User: What surface does this 64-residue minibinder cover on its target, a maleylpyruvate isomerase family mycothiol-dependent enzyme from Actinomycetota?

Target: MEAITQALREQHDELDAILAGLDGAGWAEPVPDCPGWSVTDVVLHLAQTDELVVSSLDAGFPAAAEKMLPGAIGETVDHTVDRLVEHERGASGPEVHARWRAASSAVRDVFAASDARRPMPWVVRDLPARTMATTRLSECWIHTHDVAAAAGVALVPGDRLRHIARLAVRTVPYAFARAGLAAPAGPVAAHLTAPDGGTWRIGDDGAATVVTGPAVEFCLIAARRLDPAASAVTATGPDADDVLRLVRTYA

Starting binder: MTLEEFIKKVDGMGDDEFYEELLKFAIDLAKNPEKYENVDFIFKYLFLDMVDYDFYKYEDEDDE

Folding the sequences together gives this model.
Amino acid sequence: MEAITQALREQHDELDAILAGLDGAGWAEPVPDCPGWSVTDVVLHLAQTDELVVSSLDAGFPAAAEKMLPGAIGETVDHTVDRLVEHERGASGPEVHARWRAASSAVRDVFAASDARRPMPWVVRDLPARTMATTRLSECWIHTHDVAAAAGVALVPGDRLRHIARLAVRTVPYAFARAGLAAPAGPVAAHLTAPDGGTWRIGDDGAATVVTGPAVEFCLIAARRLDPAASAVTATGPDADDVLRLVRTYA
Amino acid sequence: MTLEEFIKKVDGMGDDEFYEELLKFAIDLAKNPEKYENVDFIFKYLFLDMVDYDFYKYEDEDDE
Repeated sequence: MEAITQALREQHDELDAILAGLDGAGWAEPVPDCPGWSVTDVVLHLAQTDELVVSSLDAGFPAAAEKMLPGAIGETVDHTVDRLVEHERGASGPEVHARWRAASSAVRDVFAASDARRPMPWVVRDLPARTMATTRLSECWIHTHDVAAAAGVALVPGDRLRHIARLAVRTVPYAFARAGLAAPAGPVAAHLTAPDGGTWRIGDDGAATVVTGPAVEFCLIAARRLDPAASAVTATGPDADDVLRLVRTYA
Repeated sequence: MTLEEFIKKVDGMGDDEFYEELLKFAIDLAKNPEKYENVDFIFKYLFLDMVDYDFYKYEDEDDE
């Protein structure tokens, strides 16, 4: 837990620094990769989802989700992510920034107090704290890219990207299912060039399908912020084309 | 099937049976989105359950 909690703090600090530099126009800036959302809406979404993780510990997921959006469970009302943001839209950028700071700090405190296997309430089953922390890191990383792009801020990738690269490899079965496909024919691995020029080897050494290339680009492909055809990332093996087309670190 | 109905269906299942049913549910959502309400909402929260299956299955120290 210590490594992932430190990575999450670093990711939160990076986003916080960008948000602290925004003016009103910056907060209102549209986010192209989140159609219909402003920077304020992206940060509100991050706050809402961190709050849901924490409140689910006290009340369980059904009660926490119902409190955040009445009718989220057991109703026929549209409960998409857009509906959650739309329901609470109206607060200023600075107000949403303060809300996100509080929510992100609360979720970090929970993970810092948890061993890796602590069962945390979620939608269908309890999840290990390590899984929750890794996916919170990934979601914040994706949206930090979205906010940085809208703000015209360059990002410097670092070692914490390793956690997101591992998540991307681990999400391949979900990515196939999300496209309506059966699981890959065999294991998938990635041999990635790290931001410092080293090599990250992720997954089984004997994997039939292997992704290679810059780690930053693989993670952006998985976030659907980079087209594989525009990247230096390649893959070999029976599922190579489907992996690059489908890999995703978000729902 | 609703998300609530799916949760009831898989309650008490062992890990392998649960993830098999979860995979089937996700594929059906993807192929038949008109059968369901709030498909994007359901996928948002199924993502973590699917990711957790792979973490559980490949619990080793390759980068941790």

Expert: It covers an arginine-rich patch of helices and loops, plus the target's C-terminus, mainly using its own third helix. All structures and mutation effects here are computed, not measured.

User: Step 1 is F43M+L46R, in helix 3. Phe43 packs against the target's Tyr174 and Arg178, while Leu46 grazes its Val124.

Expert: The pair is predicted to weaken binding greatly. No reliable pose emerges, so contacts cannot explain the loss.

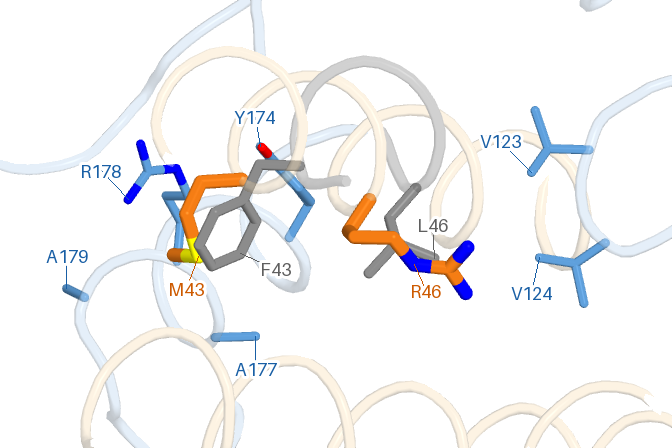
F43M+L46R overlaid on the earlier pose near target Val124, Tyr174 and Arg178, with old side chains gray, new ones orange and target residues blue. In every panel, a dashed line is a polar contact in that particular model; the text goes by what most predictions agree on, which may be fewer bonds.

User: What about D11E+F43L? Asp11, in a loop, has no stable target contact.

Expert: This is predicted to be neutral. Glu11 stays free, and Leu43 makes a backbone hydrogen bond to the target's Tyr174. The ring at 43 seems dispensable.

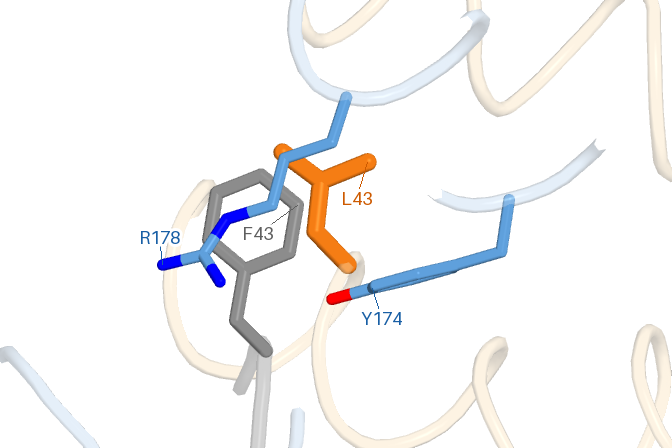
F43L beside target Tyr174 and Arg178.

User: Next is D15E+L46R. Asp15, in helix 2, forms a salt bridge with the target's Arg125.

Expert: A large predicted loss, again without a dependable pose. L46R is common to both losses, and may bring unwelcome positive charge near the target's arginines, but it is never tested alone.

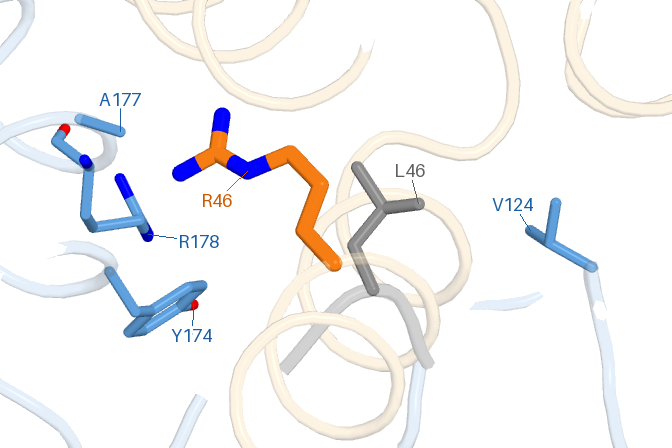
L46R overlaid on the earlier pose near target Val124, Tyr174 and Arg178.

User: And E4S+E59D? Glu4 in helix 1 has no lasting contact, and Glu59 in helix 3 pairs with the target's Arg117.

Expert: They are predicted to be harmless. Neither new residue holds a contact, so that salt bridge appears expendable.

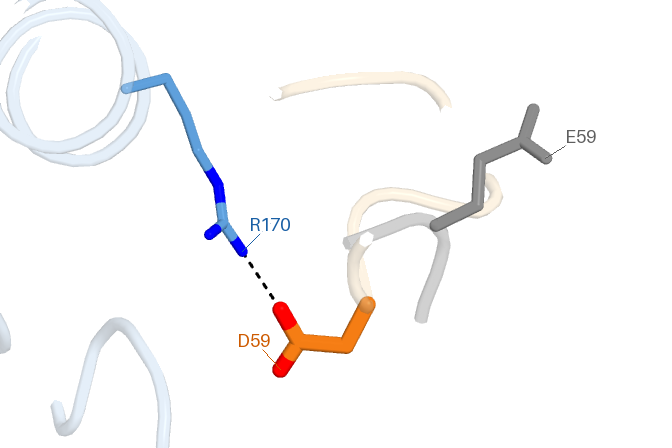
E59D near target Arg170, with the old binder overlaid on the new pose.

User: Step 5 is L3K+D52N. Leu3 in helix 1 touches the target's Val123. Asp52 in helix 3 meets its Leu127 and Pro128 and hydrogen-bonds to Thr131.

Expert: This is computed to be unfavorable, and the pose becomes uncertain. Losing either a hydrophobic contact or a negative charge could be responsible.

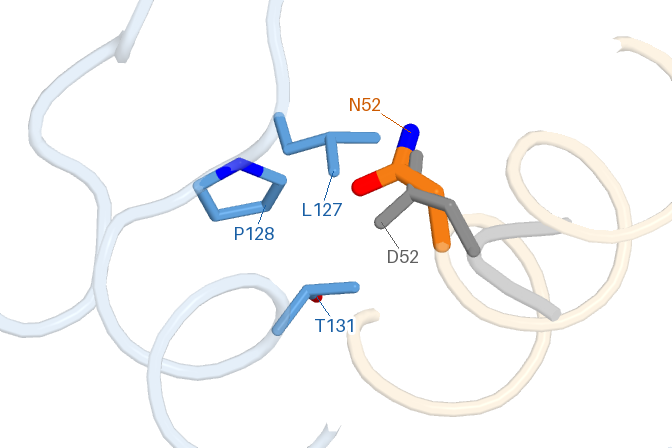
D52N with target Leu127, Pro128 and Thr131.

User: How does A26I+K44Q fare? Ala26 in helix 2 brushes the target's Ala177, and Lys44 in helix 3 lies against its Val81 and Ala251.

Expert: It is predicted to strengthen binding and becomes the reference. Ile26 packs on the target's Tyr174 and Ala177, while Gln44 keeps Ala251. Added hydrophobic contact, reduced positive charge, or both may help.

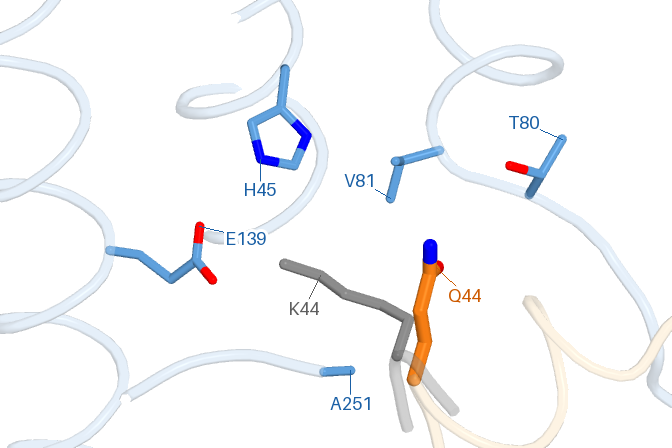
K44Q near target Thr80, Val81 and Ala251.

User: Then M13W? In the reference, this loop methionine makes a backbone hydrogen bond to the target's Arg125.

Expert: No real change is predicted, so the reference stays. Trp13 finds no steady partner, and the pose shifts. Binder contacts with the target's Val124 and Arg125 are lost while others form at Thr76, Val77 and Pro173, perhaps compensating.

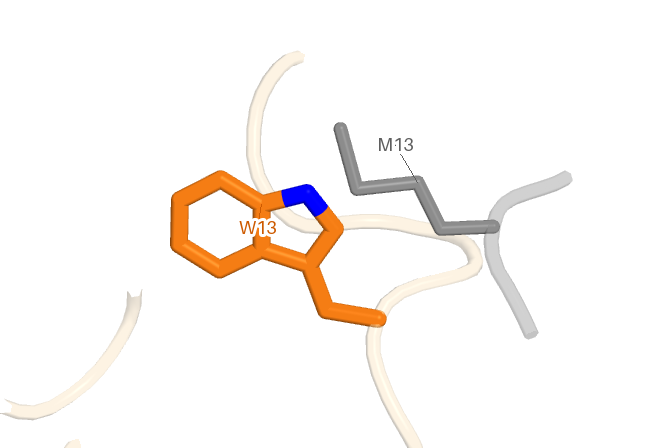
M13W, with the old binder overlaid on the new pose and no target residue close enough to draw.

User: What does V51Y do? Val51 in helix 3 rests on the target's Leu167.

Expert: It is predicted to be harmful. Tyr51 also reaches the target's Thr131, Thr134, Arg170 and Thr171, but contacts rearrange elsewhere. The ring may be too bulky here: touching more residues need not mean fitting better.

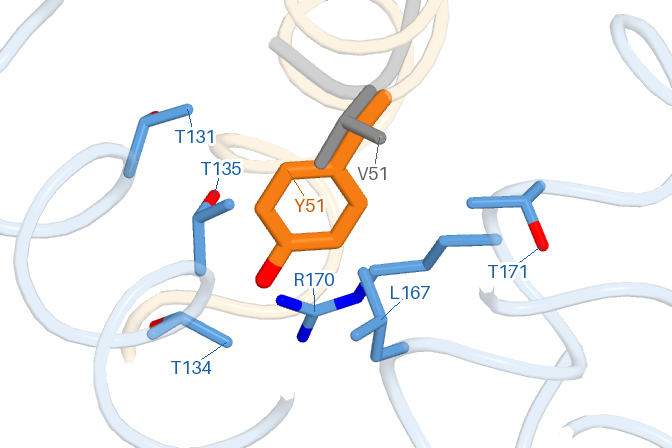
V51Y among target Thr131, Thr134, Leu167, Arg170 and Thr171.

User: Step 9 is F47H+F55I, both in helix 3. Phe47 sits against the target's Tyr174 and terminal Thr249, Tyr250 and Ala251. Phe55 touches its Arg170.

Expert: The pair is computed to be strongly unfavorable. His47 loses the target's Thr249, and Ile55 meets Thr131 instead of Arg170. Smaller side chains probably pack less well, though either could be the cause.

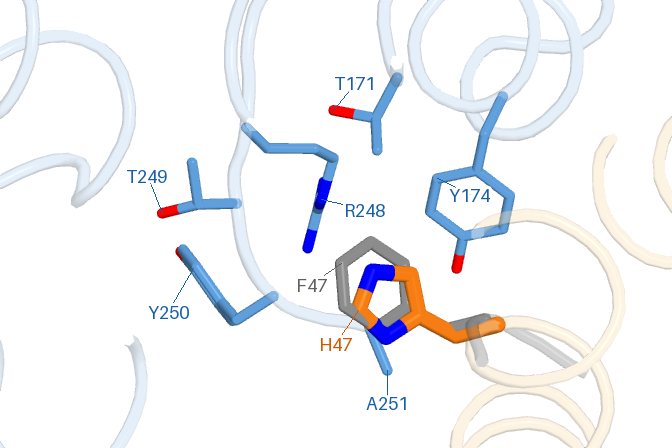
F47H near target Tyr174, Thr249, Tyr250 and Ala251.

User: And F47Y, starting from that same phenylalanine?

Expert: A large predicted gain, making this the reference. Tyr47 keeps the packing and hydrogen-bonds to the backbone of the target's Thr249 and Tyr250. Its hydroxyl likely anchors the ring at a reach that histidine lacks.

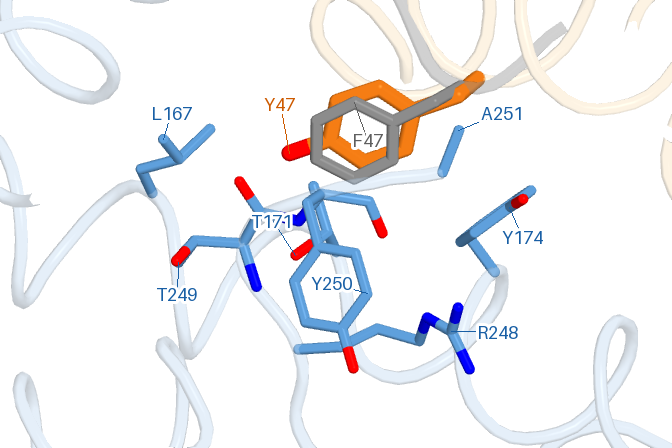
F47Y near target Tyr174, Thr249, Tyr250 and Ala251.

User: Next, D49S+D54Y in helix 3. Asp49 skims the target's Trp122, Val124, Arg125 and Leu127, and Asp54 hardly reaches its Arg170.

Expert: This is predicted to be beneficial and is carried forward. Ser49 hydrogen-bonds to the target's Arg125, and Tyr54 packs on Arg170. The pose shifts too, with binder Phe41 taking over contacts with the target's Val123 and Val124 from helix 1. Close contacts may outweigh loosely placed charges, but neither mutation is isolated.

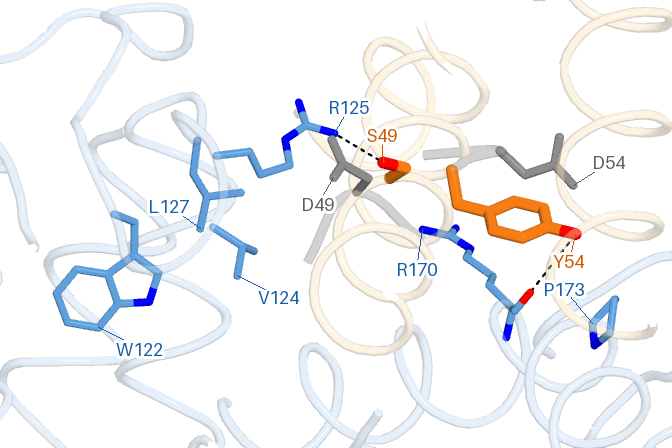
D49S+D54Y near target Val124, Arg125 and Arg170.

User: What about A30D? Ala30 in helix 2 packs against the target's Arg178.

Expert: It is predicted to weaken binding. Asp30 keeps that contact and hydrogen-bonds to the backbone of the target's Gly180, but binder Ile27 loses Gly180 and Leu181. The larger, charged side chain may disturb snug packing.

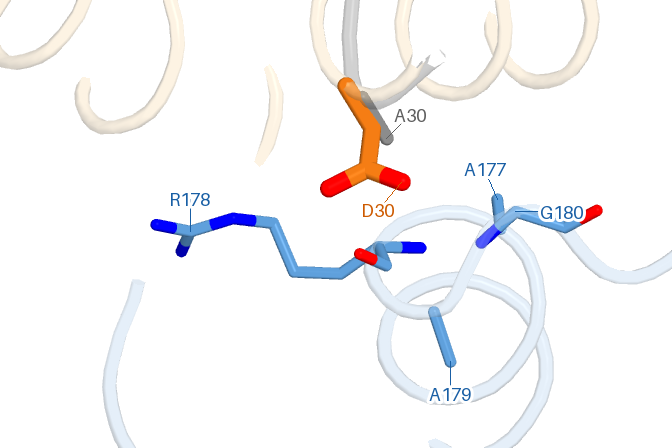
A30D beside target Arg178 and Gly180.

User: Step 13 is Y19P+L48G. Tyr19 in helix 2 grazes the target's Pro173, and Leu48 in helix 3 packs on its Arg125 and Leu127.

Expert: These are predicted to be highly deleterious. Pro19 has no stable contact, and Gly48 scarcely reaches leucine's partners. Besides removing packing, proline and glycine both tend to destabilize helices.

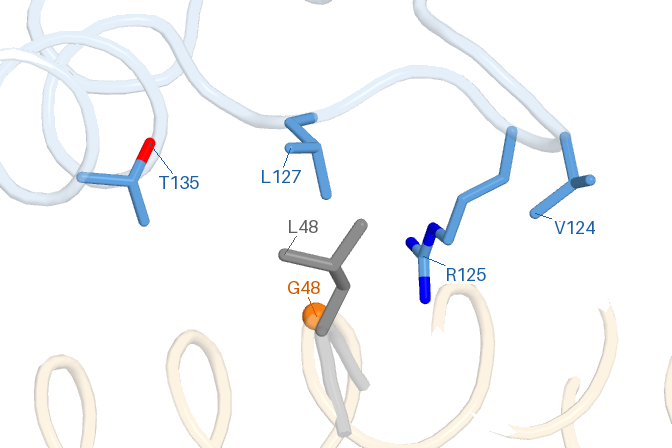
L48G near target Arg125 and Leu127.

User: And Y19F+Q44K? Alongside the same Tyr19, this changes Gln44, which now touches the target's Val77, Val124 and Ala251.

Expert: A large predicted loss. Phe19 holds no contact, Lys44 keeps only Ala251, and binder Phe41 loses the target's Glu75, Thr76 and Val77. Lysine being a poor fit would agree with step 6, but the missing tyrosine hydroxyl could also matter.

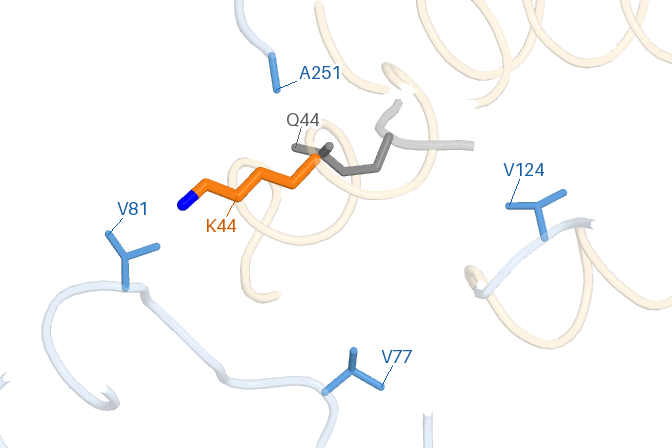
Q44K near target Val77, Val124 and Ala251.

User: How about F43L+Y54L? Phe43 lies on the target's Arg178, and Tyr54 on its Arg170.

Expert: The pair is predicted to be neutral and is not kept. Both leucines retain those partners, and Leu54 adds the target's Thr171. Nonpolar packing along the arginines seems sufficient without a ring.

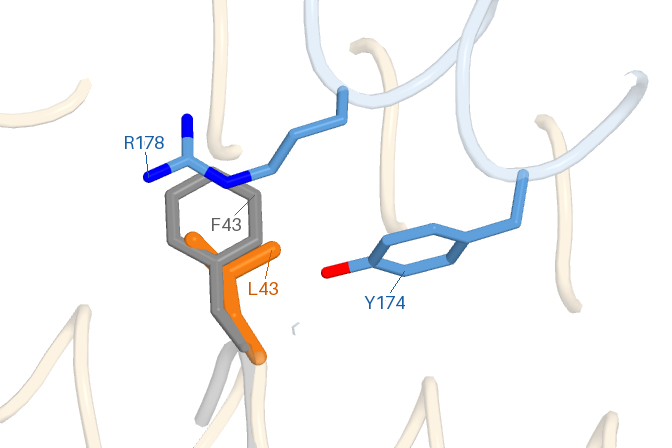
F43L beside target Tyr174 and Arg178.

User: And D63N? Asp63, in the binder's tail, forms a salt bridge with the target's Arg130.

Expert: It is predicted to be harmless, leaving the reference unchanged. Asn63 loses the contact, suggesting that this peripheral ion pair contributes little.

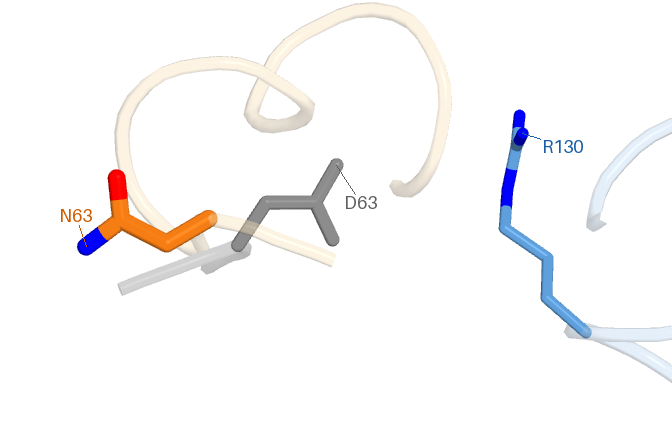
D63N near target Arg130.

User: Which design is best overall?

Expert: The one from step 11, carrying A26I+K44Q+F47Y+D49S+D54Y. It has a confident modelled interface and is predicted to bind far more strongly than the start.

Final binder: MTLEEFIKKVDGMGDDEFYEELLKFIIDLAKNPEKYENVDFIFQYLYLSMVDYYFYKYEDEDDE

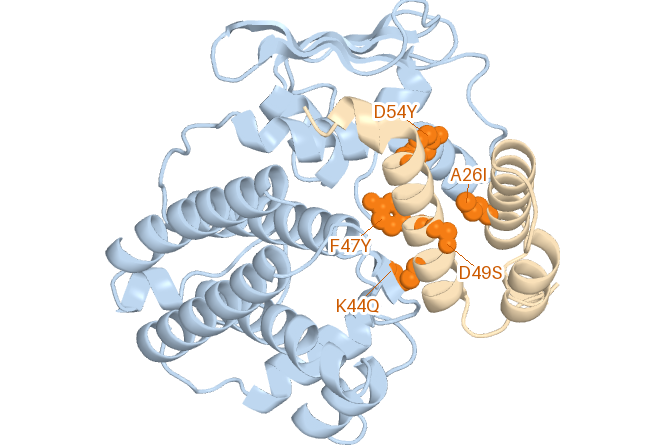
The final complex, with the target pale blue, the binder pale orange and side chains that differ from the start as orange spheres.

User: What does this target want from a binder?

Expert: The predictions most clearly favor tyrosine at binder position 47, packing on the target's Tyr174 and hydrogen-bonding to the backbone near its C-terminus. They also favor compact side chains at 30 and 51.

From combined mutations, they more tentatively favor isoleucine at 26, glutamine at 44 and serine at 49, while keeping Leu48, Asp52 and Phe55. Positions 43 and 54 accept either an aromatic ring or leucine against the target's arginines, and the salt bridges from 59 and 63 look optional.

They argue against tyrosine at 51 and aspartate at 30 and, less certainly, against positive charge at 44 or 46, histidine at 47, and proline or glycine within the helices.